A phenylalanine sits midway along a helical stretch of the bacterial protein GrpE, its ring surrounded by other hydrophobic side chains. This surface, with the strands beside it, is the target for a 78-residue helical minibinder.

The target sequence is: MLENSSSGDSEQTMAEGAKIIYEKFKNVLEKEGLEKIESSGKPFDPQIHEALMMQPINDKKQHDIILDVFQEGFKLKDKLLRPSKVIVGKFEEKQENSSD

The starting binder is: NEEEILKRIQYLIEIAYLKLKKYKKEKDKDAKEKLKEEIILIIEEAEELLKEGGLEGNPPFLNFDVLFEAMKEEIKNQ

Computed backbone of the complex, before any changes:
């Protein structure tokens, strides 16, 4: 059986090329002091993180803790280049986790 | 066409980075300032190409701003 070939491969190839370019120069800049901001599992800090949303949770220990990272933040030496974009836990007593 | 834009952006970033390395070693103030101006113009052209191509909001292009801001910061911290 012969099927028409998909045209989607060219878009995937371009995204891969862009990623290769980005990773090449990110690696170079890391030697100059570029650092990823550690975010997941950390307390939310508005000086280095940007909360996209507050996710309701039923575990008080996770209140104001970063639950997920949407976009990684970076700093160069002591200078913030961009904050991490994160999802932060907000304890709410009326909220219950569904088991199924 | 997006492939041509990507190749041109890659070229601009490579040139900007090479000029940045030269900038860091340059001791003559006038030459150092000229290199800074050249780097800024190259970065701005790369940023405009991303915007013109509609690519700036797409992964992995979302992270190209990290490269641009890092290079800009390196020439501010003289």
């Amino acid at each position: 059986m012969l099927e028409n070939s998909s045209s989607g491969d060219s878009e995937q190839t371009m995204a891969e090329g862009a990623k290769i370019i980005y990773e090449k120069f990110k690696n170079v800049l890391e030697k100059e002091g570029l650092e990823k901001i550690e975010s997941s599992g950390k307390p939310f800090d508005p000086q280095i993180h940007e909360a996209l949303m507050m996710q309701p949770i039923n575990d008080k220990k996770q209140h104001d803790i970063i639950l997920d990272v949407f976009q990684e933040g970076f700093k160069l030496k002591d200078k913030l280049l961009r904050p991490s974009k994160v999802i932060v836990g907000k304890f709410e007593e009326k909220q219950e986790n569904s088991s199924d | 066409n997006e492939e041509e834009i990507l190749k041109r952006i890659q070229y601009l970033i490579e040139i900007a980075y090479l000029k940045l390395k030269k900038y860091k070693k340059e001791k003559d103030k006038d030459a150092k300032e000229k290199l800074k101006e050249e780097i800024i113009l190259i970065i701005e052209e790369a940023e405009e190409l991303l915007k013109e191509g509609g690519l700036e909001g797409n992964p992995p292009f979302l992270n190209f701003d990290v490269l641009f801001e890092a290079m800009k910061e390196e020439i501010k911290n003289q």

That phenylalanine is the target's F25. The binder meets the site with its first helix, its third helix and the loop leading into the third. Each variant is built on the best design so far, called the working design, and every replacement is in the binder. All structures and binding effects here are computed, not measured, and may be mistaken.

Would you expect E3I/F61A/L67F to loosen the binder's hold on the target? Yes, the predicted hold is far looser. The binder's E3 has no steady contact, but its F61 rests on the target's A18, and its L67 nestles among Y22, F25, K26 and L29. The variant cannot be placed reliably. Shrinking one contact and crowding another could both hurt, but their effects cannot be separated.

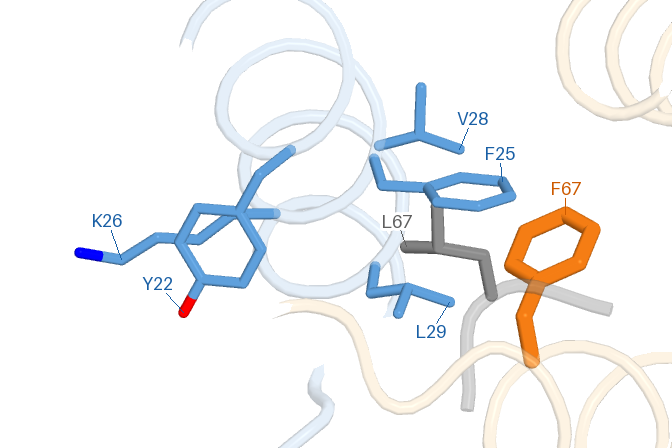
L67F beside the target's Y22, F25, K26 and L29, with the old side chain gray, the new one orange and target residues blue. In every panel, a dashed line is a polar contact in that particular model; the text goes by what most predictions agree on, which may be fewer bonds.

How does E2N/D65W stack up against the working design? It falls behind in predicted binding, with no dependable pose. The binder's E2 lies against the target's M14, while D65 forms a salt bridge with the target's R82. Tryptophan cannot supply that negative charge, a plausible cost, though neither replacement is tested alone.

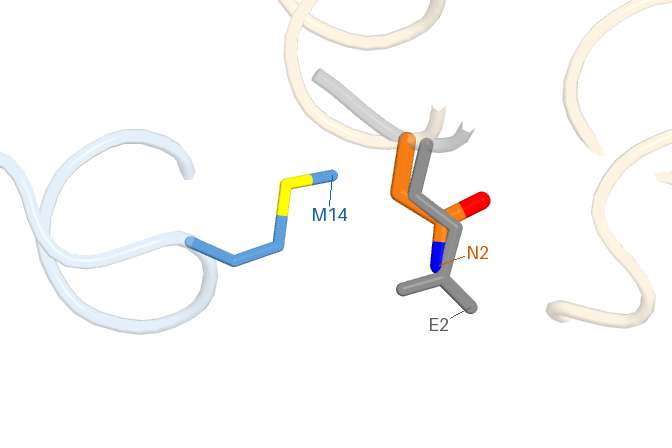
E2N beside the target's M14.

Is E2S/E3Q predicted to strengthen or weaken binding? Neither; it stays about the same. The binder's S2 keeps the contact with the target's M14, and Q3 only grazes S10, T13 and M14. These two glutamates seem dispensable, and the working design stays as it is.

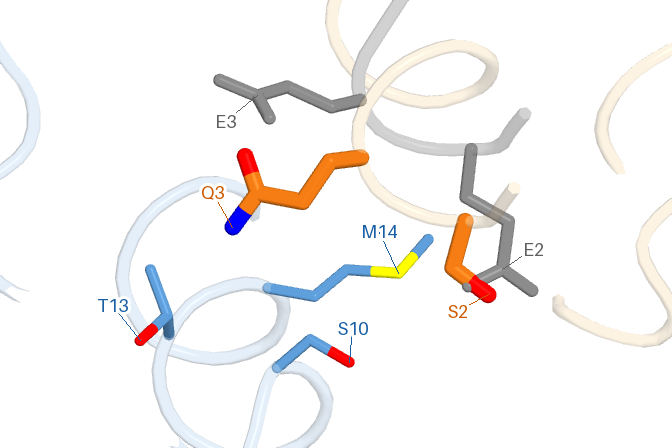
E2S/E3Q beside the target's S10, T13 and M14.

In the model, does K36R tighten or loosen the complex? It leaves it essentially unchanged. Neither lysine nor arginine at this spot on the binder's second helix makes steady contact with the target, and the charge is conserved. The replacement is not kept.

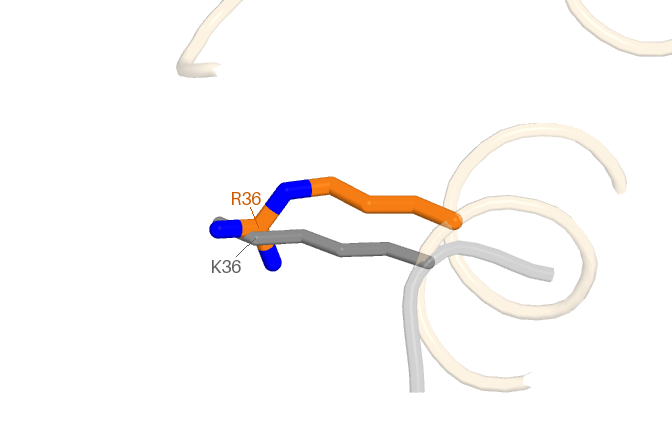
K36R, with no target residue near enough to be drawn.

Should I13A be expected to loosen the hold? Yes, the modelled hold is looser. The binder's I13 presses against the target's F25, whereas the alanine variant has no trustworthy pose. A lone methyl group probably cannot cover the ring as a larger hydrophobic side chain does.

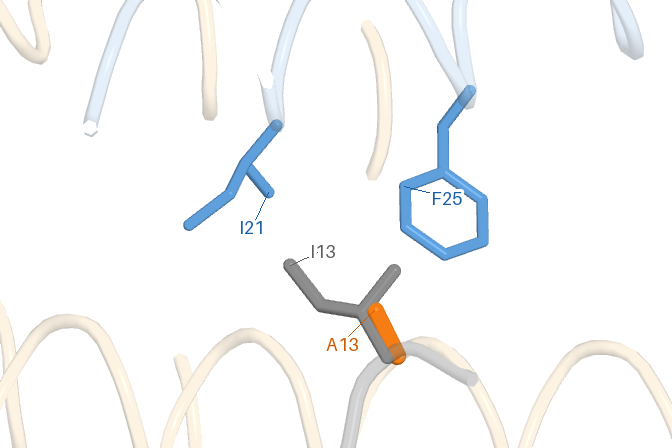
I13A beside the target's I21 and F25.

How does A70V compare with the working design? Its predicted binding is weaker. The binder's A70 sits against the target's L29, and with valine the arrangement becomes uncertain. The likely reason is space: where helices approach closely, even two extra methyl groups can hold them apart.

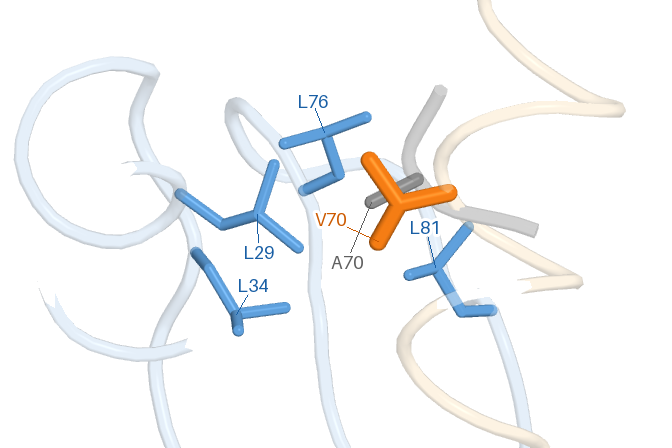
A70V beside the target's L29, L34, L76 and L81.

Does the prediction for F64A/D65E/E73F show stronger or weaker binding? It shows much weaker binding and no reliable placement. In the working design, F64 covers the target's A18, I21 and Y22, D65 pairs with R82, and E73 lies along L76, K79 and L81. The variant removes a ring, lengthens a salt-bridge partner and puts a ring where an acid meets a lysine. Any of these could contribute.

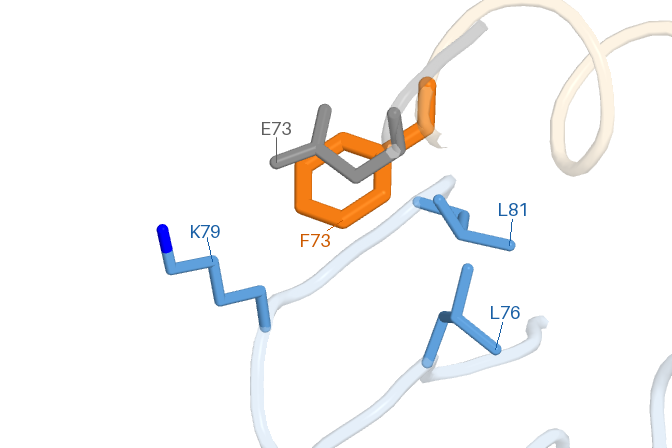
E73F beside the target's L76, K79 and L81.

Does E73D tighten or loosen the modelled complex? It loosens it, leaving the pose in doubt. Aspartate keeps the charge but is one carbon shorter. Glutamate's extra reach probably lets it lie across the target's L76 and L81 while bringing its acid group near K79.

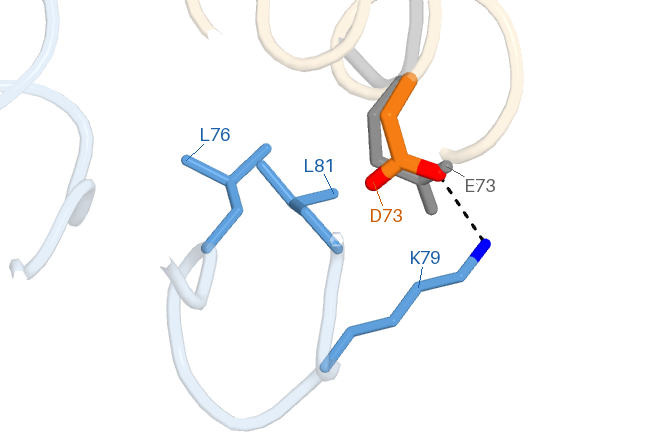
E73D beside the target's L76, K79 and L81.

Would you expect P60D/L67I/E74V to loosen the hold? No, it is predicted to tighten it, and this variant becomes the working design. The binder's D60 still meets the target's A15, and I67 keeps all of leucine's neighbors. The clearest change is at the binder's position 74. Glutamate there forms a salt bridge with the target's K77 but also sits near the like-charged E32; valine gives up the bridge and rests against E32 and L76. Relief of that repulsion may help, although the gain belongs to the three replacements together.

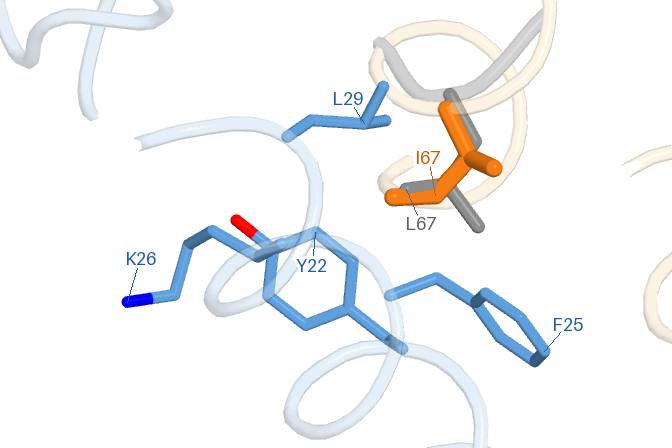
L67I beside the target's Y22, F25, K26 and L29.

Where does L6F/F64L/V66Y stand against the working design? It is behind in predicted binding. Each new side chain loses something on the target: F6 no longer reaches I21, L64 misses Y22, and Y66 keeps R82 but leaves L34 and F74. Contacts along the binder's first helix also rearrange. All three positions stay largely hydrophobic, which suggests that shape matters too.

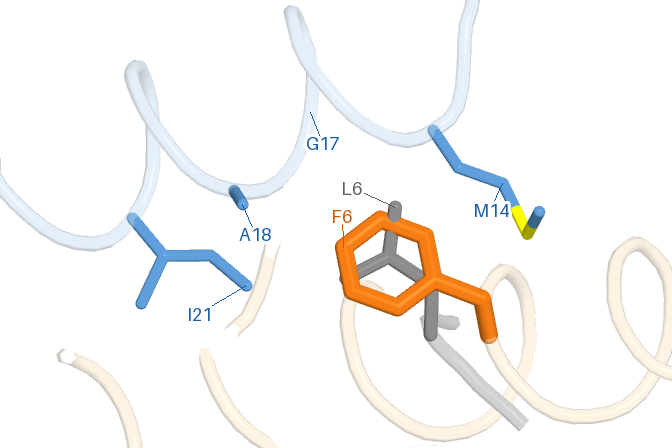
L6F beside the target's M14, G17, A18 and I21.

Is L6P/K21L predicted to strengthen or weaken binding? It is predicted to strengthen it, and both replacements are carried forward. The binder's L6 touches the target's M14, G17, A18 and I21, yet neither P6 nor L21 makes steady contact in this variant. Instead the pose shifts: the binder's K7 meets M14, Q10 meets G17 and I13 gains I21, while E14 loses its salt bridge to the target's K24. Proline may reshape the start of the helix, but the contacts do not establish why the pair helps.

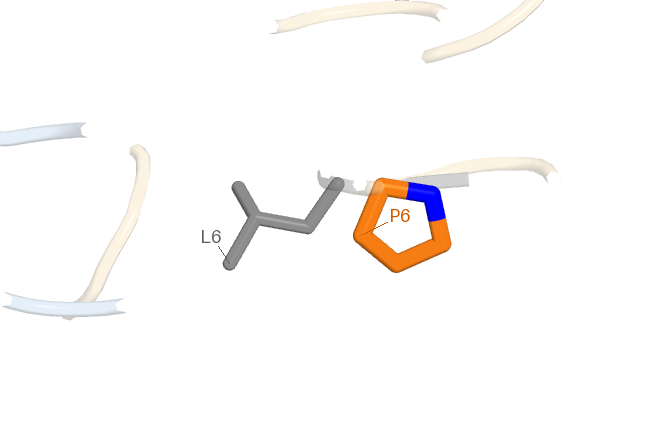
L6P, with the old binder overlaid on the new pose and no target residue near enough to be drawn.

In the model, does E14N/A70I tighten or loosen the complex? It loosens it greatly, and no dependable pose emerges. The binder's E14 lies against the target's I21, and A70 against L29. Isoleucine is bulkier still than the valine tried at position 70, so crowding is again plausible, though asparagine, which tends to destabilize helices, may add to the loss.

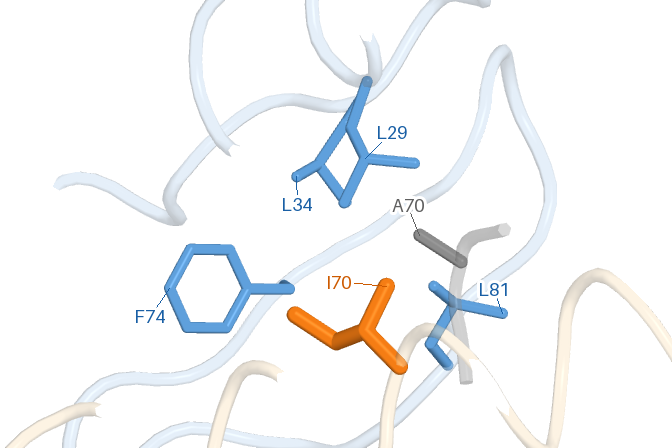
A70I beside the target's L29, L34, F74 and L81.

Would you expect I13M/N63H to loosen the hold? No, the predicted hold is about the same, and the pair is not adopted. The binder's M13 stays on the target's F25 but loses I21. H63 keeps asparagine's contact with Y22 and its hydrogen bond to R82, but loses the target's F74. A level result could mean two neutral replacements or two that cancel.

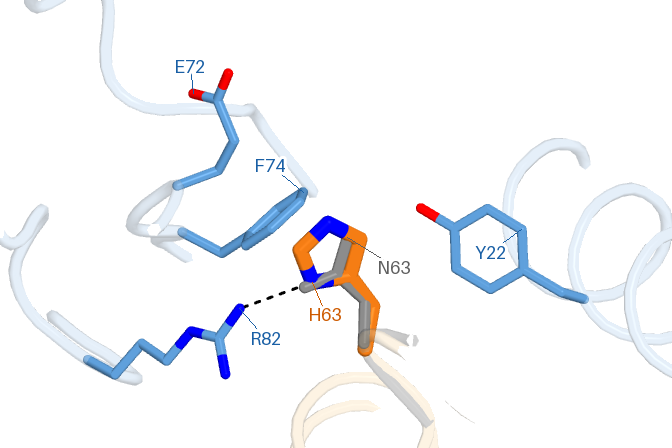
N63H beside the target's Y22, E72, F74 and R82.

How does L62F/V74K stack up against the working design? It is far behind in predicted binding. The binder's L62 only brushes the target's Y22, while F62 contacts Q71 instead. K74 keeps valine's neighbors and adds a salt bridge with the target's E32, but comes near the positive K77. This mirrors the earlier glutamate: either charge finds one partner and one opponent. That may favor a neutral residue, though the ring in the loop could also be responsible.

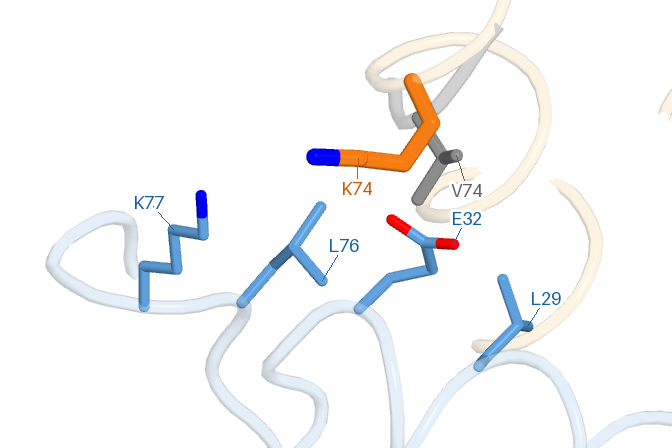
V74K beside the target's L29, E32, L76 and K77.

Is I13M alone predicted to strengthen or weaken binding? The prediction is stronger binding, so it joins the working design. Like isoleucine, methionine touches the target's I21 and F25. The binder's Y17 also gains I21, while its K24 loses a salt bridge with E32. A long, flexible side chain may fit this surface better than a branched or tiny one. The result also suggests that N63H cancelled the benefit in the earlier pair.

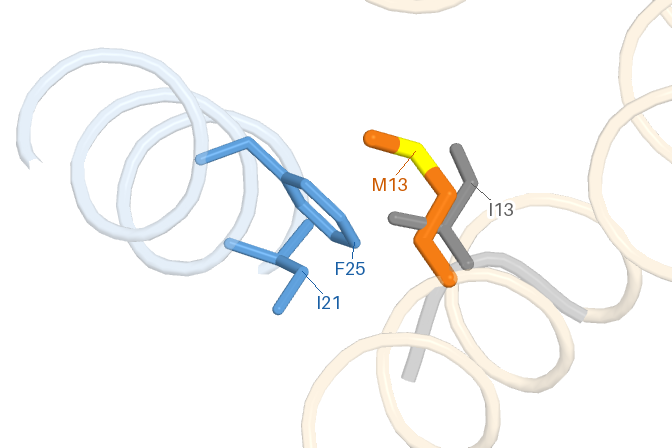
I13M beside the target's I21 and F25.

Does Q10W/Y17M tighten or loosen the computed complex? It loosens it. Where the binder's Q10 meets only the target's G17, W10 also reaches M14 and I21. M17 keeps K24 and F25 but trades I21 for V28. Salt bridges return along the first helix, yet the binder's N63 loses the target's F74 and its F64 loses Y22. Gains on one side may come at the expense of seating on the other.

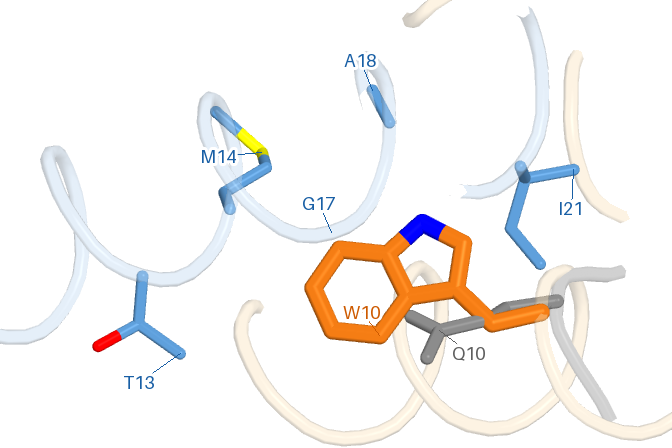
Q10W beside the target's T13, M14, G17, A18 and I21.

Should I67K/A70S/K76Q be expected to loosen the hold? Yes, the predicted loss is large, and the pose shifts. Of the target residues around I67, lysine retains only Y22, giving up F25, K26 and L29. S70 leaves L29 and hydrogen bonds to R82, while the binder's position 76 has no steady contact before or after. Putting charged and polar groups on the hydrophobic face probably displaces the third helix.

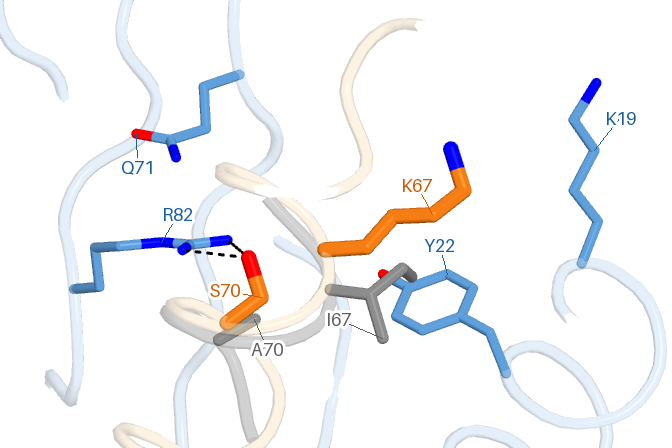
I67K/A70S near the target's K19, Y22, Q71 and R82, with the old binder overlaid on the new pose.

The best design overall carries L6P, I13M, K21L, P60D, L67I and E74V. Its predicted binding is far better than the starting binder's, and its interface is modelled with confidence.

Its sequence is: NEEEIPKRIQYLMEIAYLKLLKYKKEKDKDAKEKLKEEIILIIEEAEELLKEGGLEGNPDFLNFDVIFEAMKEVIKNQ

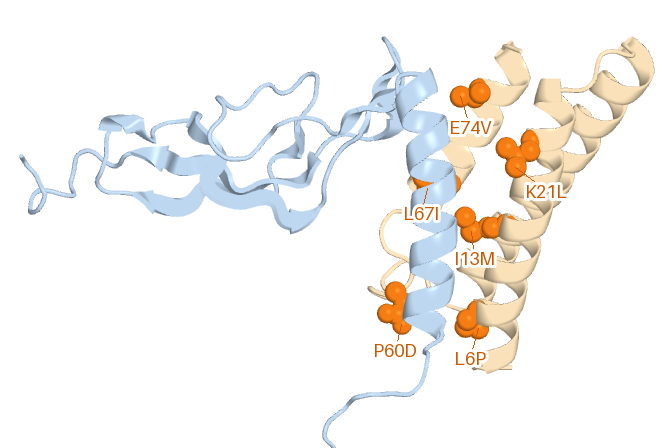
The final complex, with the target pale blue, the binder pale orange and side chains that differ from the start as orange spheres.

The predictions favor a binder that covers the target's I21, Y22, F25 and L29 with well-fitted hydrophobic side chains. On the binder, that means methionine at 13, an aliphatic residue such as isoleucine at 67 and a small alanine at 70, supported by Y17, F64, V66 and M71. Single replacements back the choices at 13 and 70; the others rest on contacts and combined changes.

Around that core, the predictions favor the binder's N63 and D65 facing the target's R82, a full-length glutamate at 73 reaching K79, and a neutral residue at 74 between the target's E32 and K77. They argue against shrinking position 13, enlarging 70, shortening 73 or putting charge into the hydrophobic center. An added contact or salt bridge appears worthwhile only if the rest of the interface stays seated.